# Fitting a minibinder to the lambda phage tail tube fold

How can a small protein cover a surface that is both greasy and acidic? This site, on a lambda phage tail tube protein N-terminal domain-containing protein, mixes nonpolar side chains with carboxylates and exposed backbone. Burying the nonpolar parts pays, but every polar group stripped of water needs a new partner.

The target sequence: MVGTPRTGFGALLQKGDGASPENFVSILGIKSISGPDISRDTHDTTDMLQADQFRRFIGGLVDGGSVSFDANWLPLDPTQNQDEGGLMAEFDKESCESSGNWRIVTPSCPGEDEVSVDFAGVLSGSSFEIPMDDLMAFTGEIKVSGRVALDITTAA

The starting 88-residue minibinder: SPYDIEEEEFINIIKEALSEVEGLSDKQKELILKIAKDYFEKYKHKGVMKPFLRLIKLMLKGKVINPAFKEFLKRAKEKLEKEIKKRQ

Structure prediction before any mutation:
């Protein structure tokens, strides 16, 4: 089935709580989500015995890249702030606890397949702005660690 | 307790930090004070200074785009640390 193009409106960035089964909480205020910017190393295998003059390559490791997001900054919201489970609380974690599970859930209409992009990652950056004539902004970056998985929940 | 502060006292600390900084508009200052008042209301039963100070410290570990806002955060941090120590 060929999917219908959709705007990004209604997409969710979700953070897991580490439970079994894991519960995911949607981060409030998200305006846009970019990534993951998956890439693969290439290694040149060109040699002197080739029948042509074209370079040859094989693929190396796959890097899940980073996910960037922009949000309206809501410093009182427990999904964004330093309360337990909030985004800012991630910066207090020890390095061995710093990786968490994340989801990007695409918007879907009734009767359409639902798609989520699941990955482990570390909240690696945060940026805050108070503009003179606009809403407050919170920008974050999640460095992907390991596999990026696509999960499709098929519409009935 | 170092976290048992009256709203007026807490807001005055924030106002003092704002008064020492140039480059923030009146609207930006009003917004900062609103955030502080809302934080006081949310955390008044446990003490507002510790969670507000923690938020500031975590923001300063990140990137703060507006230099005047960054300066405000630094001054507010110092004043809150001093006030907490004074009350111990």
């Amino acid at each position: 089935m060929v999917g219908t193009p959709r705007t990004g409106f209604g997409a969710l960035l979700q953070k897991g709580d580490g439970a079994s089964p894991e519960n995911f909480v949607s981060i409030l205020g998200i305006k846009s989500i970019s990534g993951p910017d998956i890439s693969r190393d290439t290694h040149d295998t060109t040699d002197m015995l080739q029948a042509d003059q074209f370079r040859r390559f094989i693929g190396g490791l796959v890097d899940g890249g980073s996910v960037s997001f922009d949000a309206n900054w809501l410093p009182l919201d427990p999904t964004q702030n330093q309360d337990e489970g909030g985004l800012m609380a991630e910066f207090d974690k020890e390095s061995c606890e710093s990786s968490g599970n994340w989801r990007i859930v695409t918007p879907s209409c009734p009767g359409e397949d639902e798609v989520s992009v699941d990955f482990a990652g570390v909240l690696s950056g945060s940026s805050f702005e108070i503009p003179m004539d606009d809403l407050m902004a919170f920008t974050g970056e999640i460095k992907v660690s390991g596999r990026v998985a696509l999960d499709i929940t098929t519409a009935a | 307790s170092p976290y048992d502060i009256e709203e007026e006292e807490f807001i005055n600390i924030i106002k003092e930090a704002l008064s020492e900084v140039e480059g923030l508009s009146d609207k930006q200052k009003e917004l900062i004070l609103k955030i502080a008042k809302d934080y006081f209301e949310k955390y008044k039963h446990k003490g507002v200074m510790k969670p507000f100070l923690r938020l500031i410290k975590l923001m300063l570990k990140g990137k703060v785009i507006n230099p005047a806002f960054k300066e405000f955060l630094k001054r507010a941090k110092e004043k809150l640390e001093k006030e907490i120590k004074k009350r111990q």

Every structure and outcome here is computed, with no affinity measurement behind it. Each mutant is compared with the parent sequence, the best design so far. Changes are always in the binder.

## D38→S and M59→I

What do serine in helix 2 and isoleucine in helix 3 do?

Prediction: The mutant ranks about level, and the parent sequence stays. S38 rests against target L76 as the aspartate does, and I59 keeps the methionine's contact with target W73 and F128. Similar contacts plausibly explain the similar result.

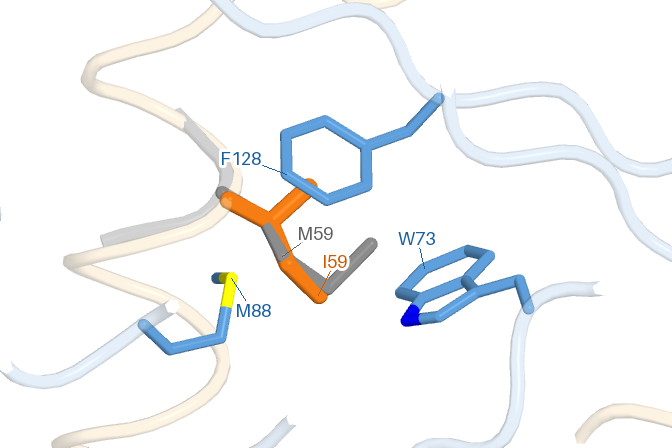
M59→I beside target W73, M88 and F128, with the old side chain gray, the new one orange and the target blue. Each close-up shows one of several predicted models, with close polar atoms joined by dashes; a bond that most other predictions lack is treated as absent in the text.

## P51→V and L55→T

How do valine and threonine fare in helix 3?

Prediction: Predicted affinity rises sharply, and both changes enter the parent sequence. V51 trades the proline's backbone hydrogen bond to target Q82 for packing, while T55 hydrogen-bonds to Q82 where leucine only leans on it. Binder Y39 now also packs against Q82, and Y43 gains bonds to target N81 and Q82. Better polar pairing around this glutamine may explain the gain, though neither change is tested alone.

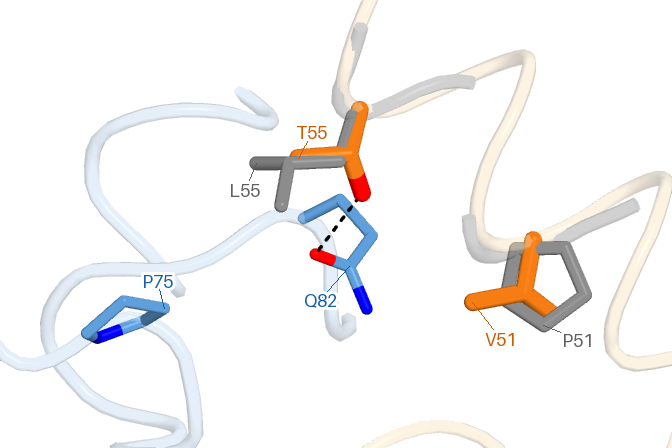
P51→V and L55→T with target P75 and Q82.

## L31→R and Y43→H

What follows from arginine and histidine in helix 2?

Prediction: The calculation strongly disfavors the pair. R31 exchanges the leucine's contact with target M136 for hydrogen bonds to the backbone of P131, M132 and D134. H43 merely grazes target Q82, whereas tyrosine bonds to N81, Q82 and D83. The losses apparently outweigh the new bonds.

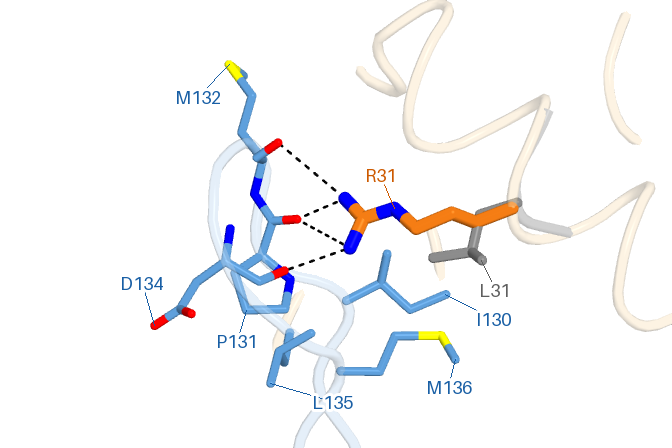
L31→R near target P131, M132, D134 and M136.

## D38→N and L58→I

Do two conservative changes matter?

Prediction: This mutant ranks far worse. N38 still touches target L76. In helix 3, I58 keeps target M88 and F91 but swaps Q82 for D92; binder M59 loses M88, and K61 loses its bond to the F91 backbone. Isoleucine branches closer to the main chain, which may unsettle its neighbors, although N38 could contribute.

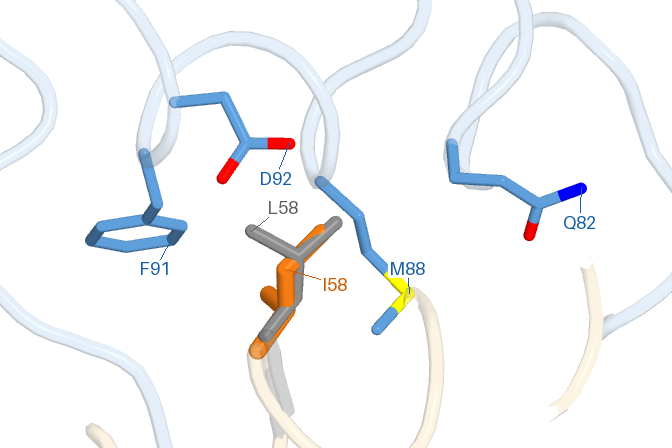
L58→I among target Q82, M88, F91 and D92.

## T55→L and I65→K

What if leucine returns to 55 and lysine enters the loop at 65?

Prediction: Predicted affinity falls steeply. K65 preserves the backbone pairing with target F128 and the contact with E129. L55 cannot hydrogen-bond to target Q82, and binder Y39 loses its packing and Y43 its bond there, though V51 gains a backbone bond. Binder M59 also loses target M88. This suggests that threonine organizes the Q82 contacts, without clearing the lysine.

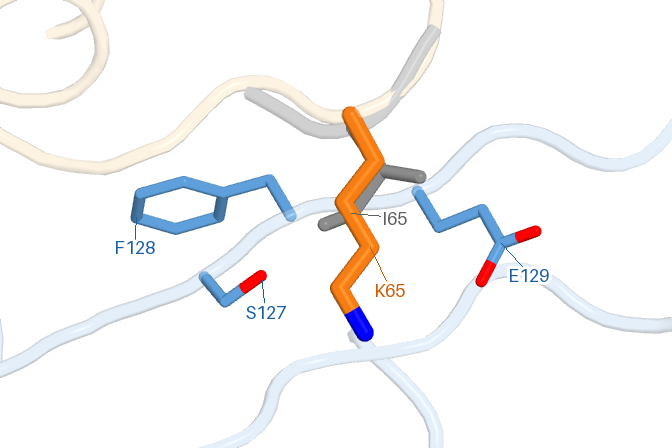
I65→K alongside target S127, F128 and E129.

## R54→N and I65→S

How do smaller polar residues at 54 and 65 compare?

Prediction: They are predicted to diminish binding greatly. R54 in helix 3 bonds to the target's Q82 backbone and forms a salt bridge with D92; short, neutral asparagine hardly reaches either. S65 still bonds to the target's F128 backbone but loses E129. Binder Y39 and V51 also stop packing against Q82, so the damage appears to spread.

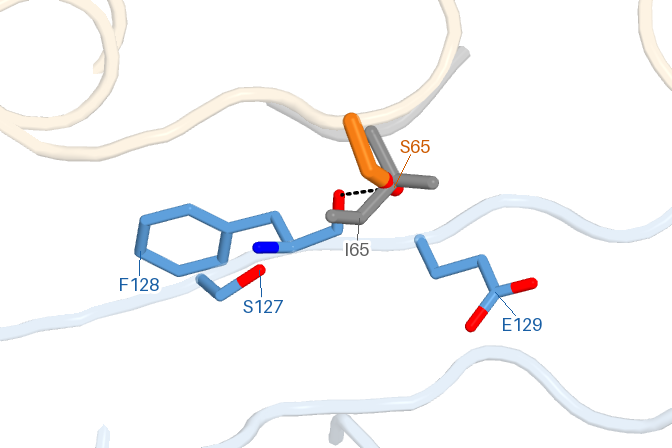
I65→S next to target S127, F128 and E129.

## Q28→M and Y43→D

Does helix 2 accept methionine and aspartate?

Prediction: The mutant ranks much worse, with no reliable placement on the target, so only the parent's contacts offer clues. Methionine cannot reproduce Q28's side-chain bond to the target's I130 backbone. Aspartate would replace the tyrosine's bonds with a negative charge near target D83, probably a repulsive one.

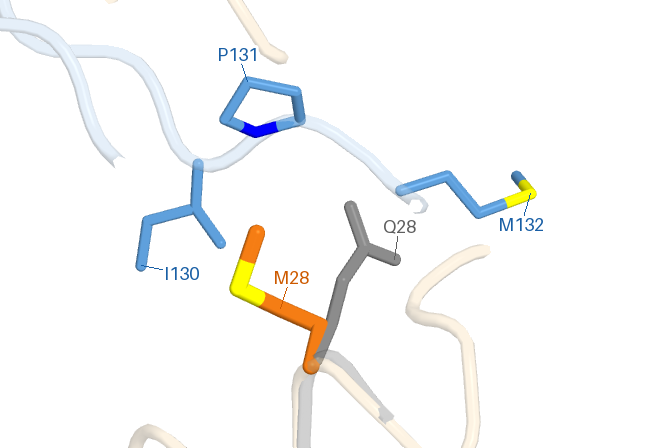
Q28→M, laid onto the earlier design's pose, by target I130, P131 and M132.

## Y43→N and K63→M

What about asparagine at 43 and methionine in the binder's strand?

Prediction: Both together are heavily disfavored, and the binding geometry becomes uncertain. K63 lies against target S127 and pairs with S126 and F128 through its backbone, as methionine could in principle. Asparagine, likely too short for Y43's bonds, is the more obvious suspect.

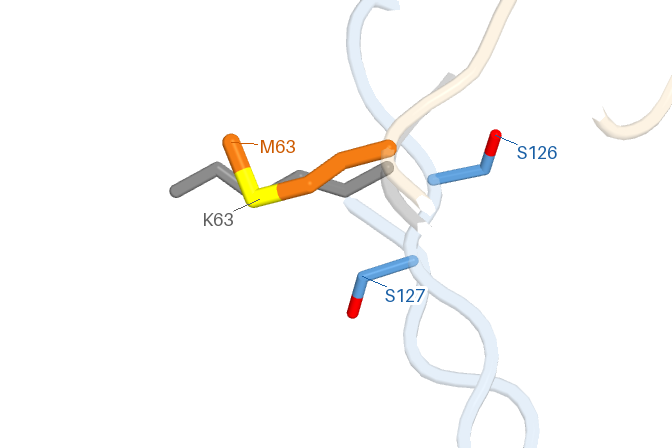
K63→M with target S126 and S127.

## Q28→K and I65→M

How do lysine at 28 and methionine at 65 rank?

Prediction: The pair ranks worse. M65 keeps the isoleucine's contacts with target F128 and E129. K28 still touches target I130 but loses the bond to its backbone and the contact with M132, while binder I32 slips off I130. The fit to this loop seems to loosen.

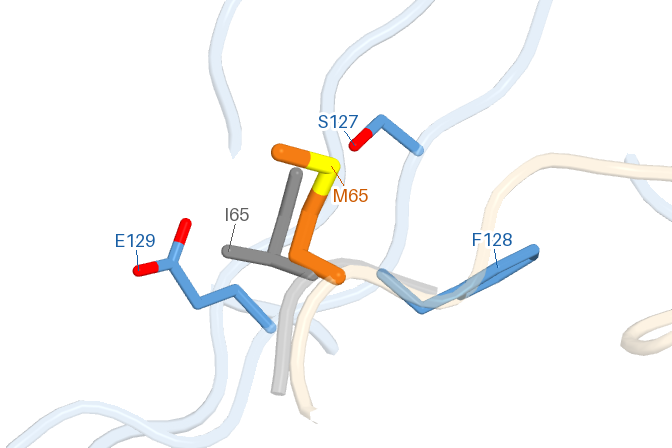
I65→M beside target S127, F128 and E129.

## K42→M and L58→R

What happens when 42 loses a positive charge and 58 gains one?

Prediction: Predicted affinity drops a long way, and no dependable complex emerges. K42 in helix 2 bonds to the target's L76 backbone and pairs with D83; methionine's side chain can do neither. Arginine would bring charge against nonpolar target M88 and F91. Either could be costly.

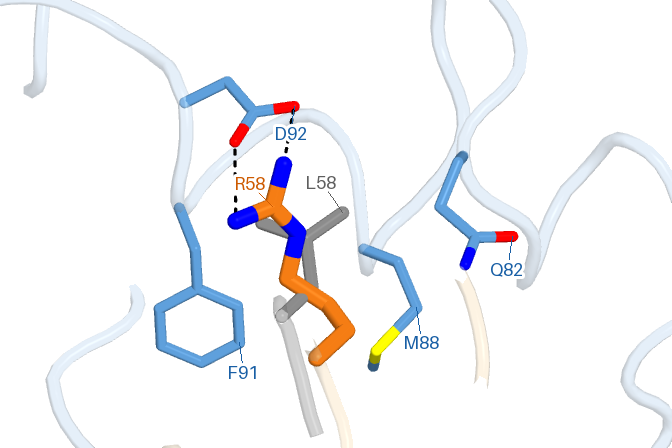
L58→R amid target Q82, M88, F91 and D92.

## Y39→E and K42→E

Can helix 2 carry glutamates here?

Prediction: The calculation disfavors them strongly and cannot settle on an arrangement. Y39 covers target P75 and L76 while bonding to Q82 and the P75 backbone. Glutamate removes that ring, and at 42 it would turn attraction to target D83 into likely repulsion.

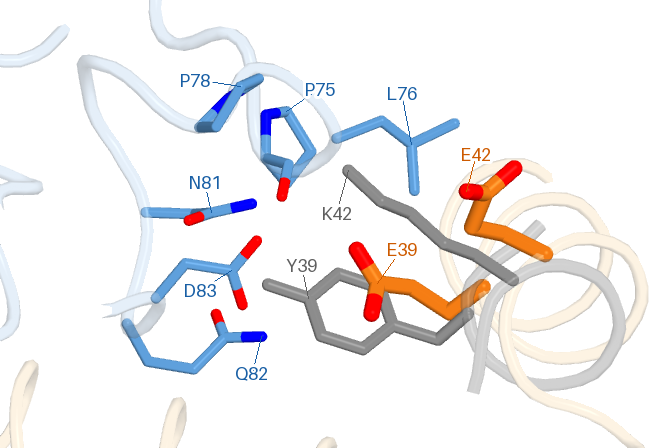
Y39→E and K42→E facing target P75, L76, Q82 and D83.

## L58→P and M59→I

What do proline and isoleucine do side by side?

Prediction: The mutant ranks far below the parent sequence, its position unresolved. M59→I appears in the earlier neutral mutant, so suspicion falls on proline. It lacks a backbone NH and could distort helix 3 just where leucine meets target M88 and F91.

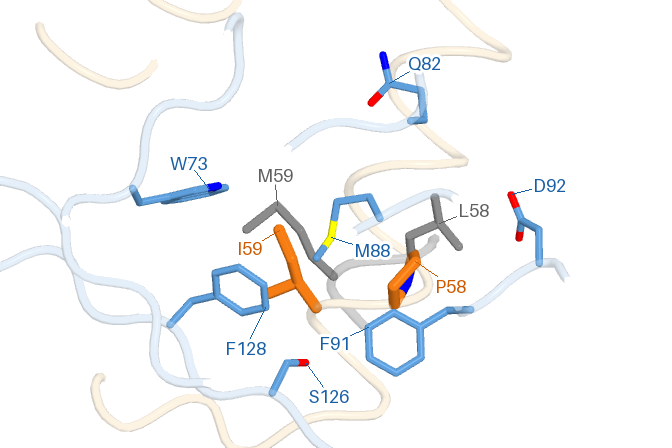
L58→P and M59→I near target W73, M88, F91 and F128.

## S25→L and M59→F

Is there room for larger nonpolar residues at 25 and 59?

Prediction: These changes are predicted to diminish binding severely, leaving no trustworthy model of the complex. S25, in a loop, touches target M132, and flexible M59 fits against target W73, M88 and F128. Leucine or a rigid phenyl ring may crowd those surfaces.

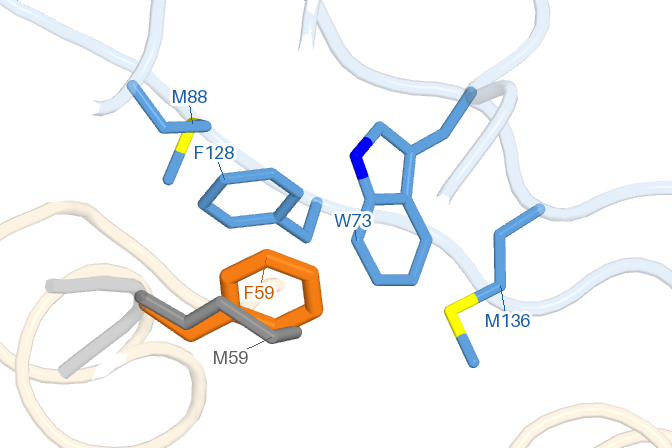
M59→F among target W73, M88, F128 and M136.

## L31→K and N66→Q

What comes of lysine at 31 and glutamine in the loop at 66?

Prediction: The calculation favors this mutant, which becomes the parent sequence. K31 keeps the leucine's contact with target M136, adds I130, and bonds to the backbone of P131 and D134. Lysine offers both a greasy stem and a donor tip. Where asparagine only brushes target I130, the longer Q66 bonds to its backbone and nestles against I130 and E129. Either change, or both, may supply the gain.

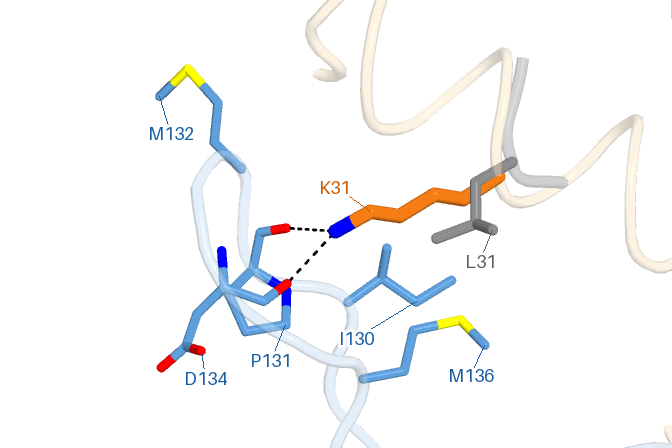
L31→K with target I130, P131, D134 and M136.

## I35→F and K42→Y

How does helix 2 take extra aromatic rings?

Prediction: Predicted affinity falls. F35 keeps target P75 but exchanges M136 for W73. Y42 touches target L76 yet gives up the lysine's bond to its backbone and the salt bridge with D83. Binder Y43 gains contact with L76, but the added packing apparently fails to compensate.

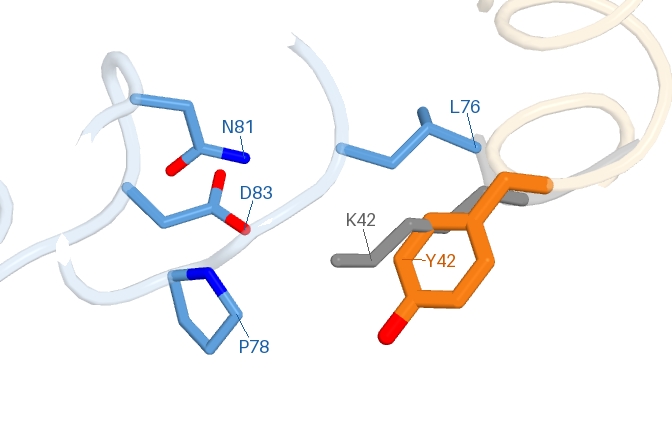
K42→Y by target L76, P78, N81 and D83.

## K31→R and Y43→Q

Can arginine and glutamine stand in at 31 and 43?

Prediction: The pair ranks much worse. R31 retains the bonds to the target's P131 and D134 backbone but loses the packing against I130 and M136. Q43 finds no lasting partner, and binder K42 stops packing against target L76. Both arginine mutants also lack Y43, so arginine's own cost remains unknown.

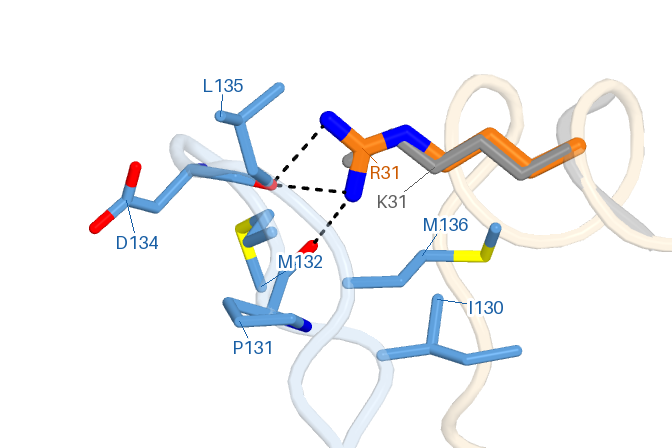
K31→R near target I130, P131, D134 and M136.

## L58→E and F69→R

What if 58, and 69 in helix 4, become charged?

Prediction: This mutant is strongly disfavored and cannot be placed reliably. L58 meets target M88 and F91, and F69 meets W73 and I130. Burying charges against these nonpolar patches probably costs too much lost hydration.

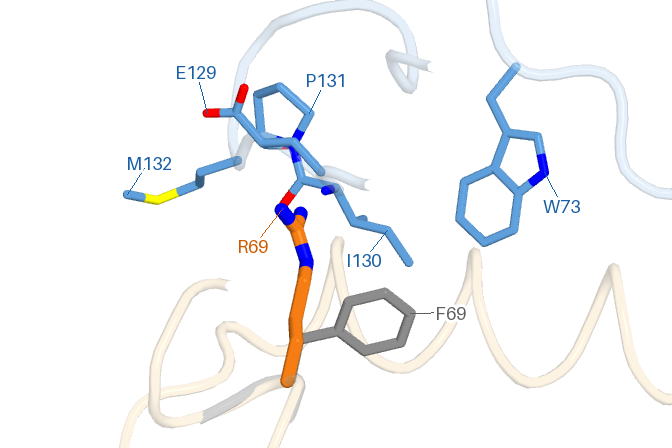
F69→R, laid onto the earlier design's pose, beside target W73, E129 and I130.

## L58→F and F69→Y

Do aromatic changes suit the same positions?

Prediction: Predicted affinity again falls sharply, with the binding mode in doubt. Phenylalanine may be too bulky by target M88 and F91, while tyrosine may bury an unpaired hydroxyl near W73 and I130. Shape seems to matter as well as greasiness.

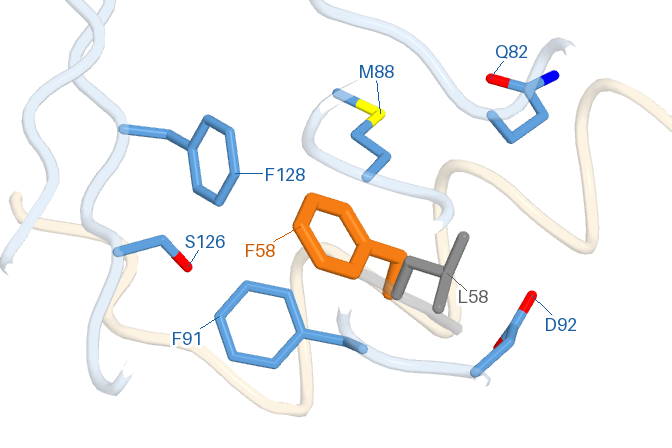
L58→F among target Q82, M88, F91 and D92.

## What this target wants

The best design carries L31→K, P51→V, L55→T and N66→Q. It ranks far better than the start, with a confidently predicted interface.

Its sequence: SPYDIEEEEFINIIKEALSEVEGLSDKQKEKILKIAKDYFEKYKHKGVMKVFLRTIKLMLKGKVIQPAFKEFLKRAKEKLEKEIKKRQ

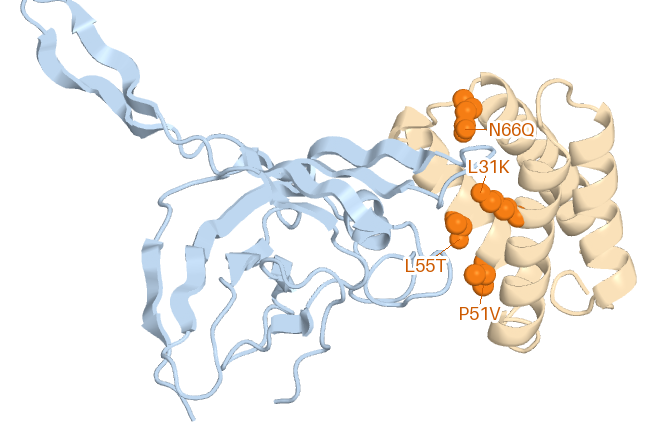
The final complex, target pale blue and binder pale orange, with side chains that differ from the start as orange spheres.

Around target N81, Q82 and D83, the predictions favor hydrogen bonders: the binder's tyrosines at 39 and 43 and a small threonine at 55, supported by V51. They favor long, positive side chains at binder 42 and 54, facing target D83 and D92.

Along the target's I130–M136 loop, they favor donors that reach the backbone while also packing: binder Q28, K31 and Q66. Binder K63 and I65 pair with the target's strand through their main chain. The nonpolar patch of W73, M88, F91 and F128 is best matched by binder L58, F69, and methionine or perhaps isoleucine at 59.

Because changes come in pairs, individual blame is tentative. Still, the predictions argue against replacing Y43 or L58, removing the positive charge at 42 or 54, placing acids near target D83, and forcing charge or extra bulk into the nonpolar patch.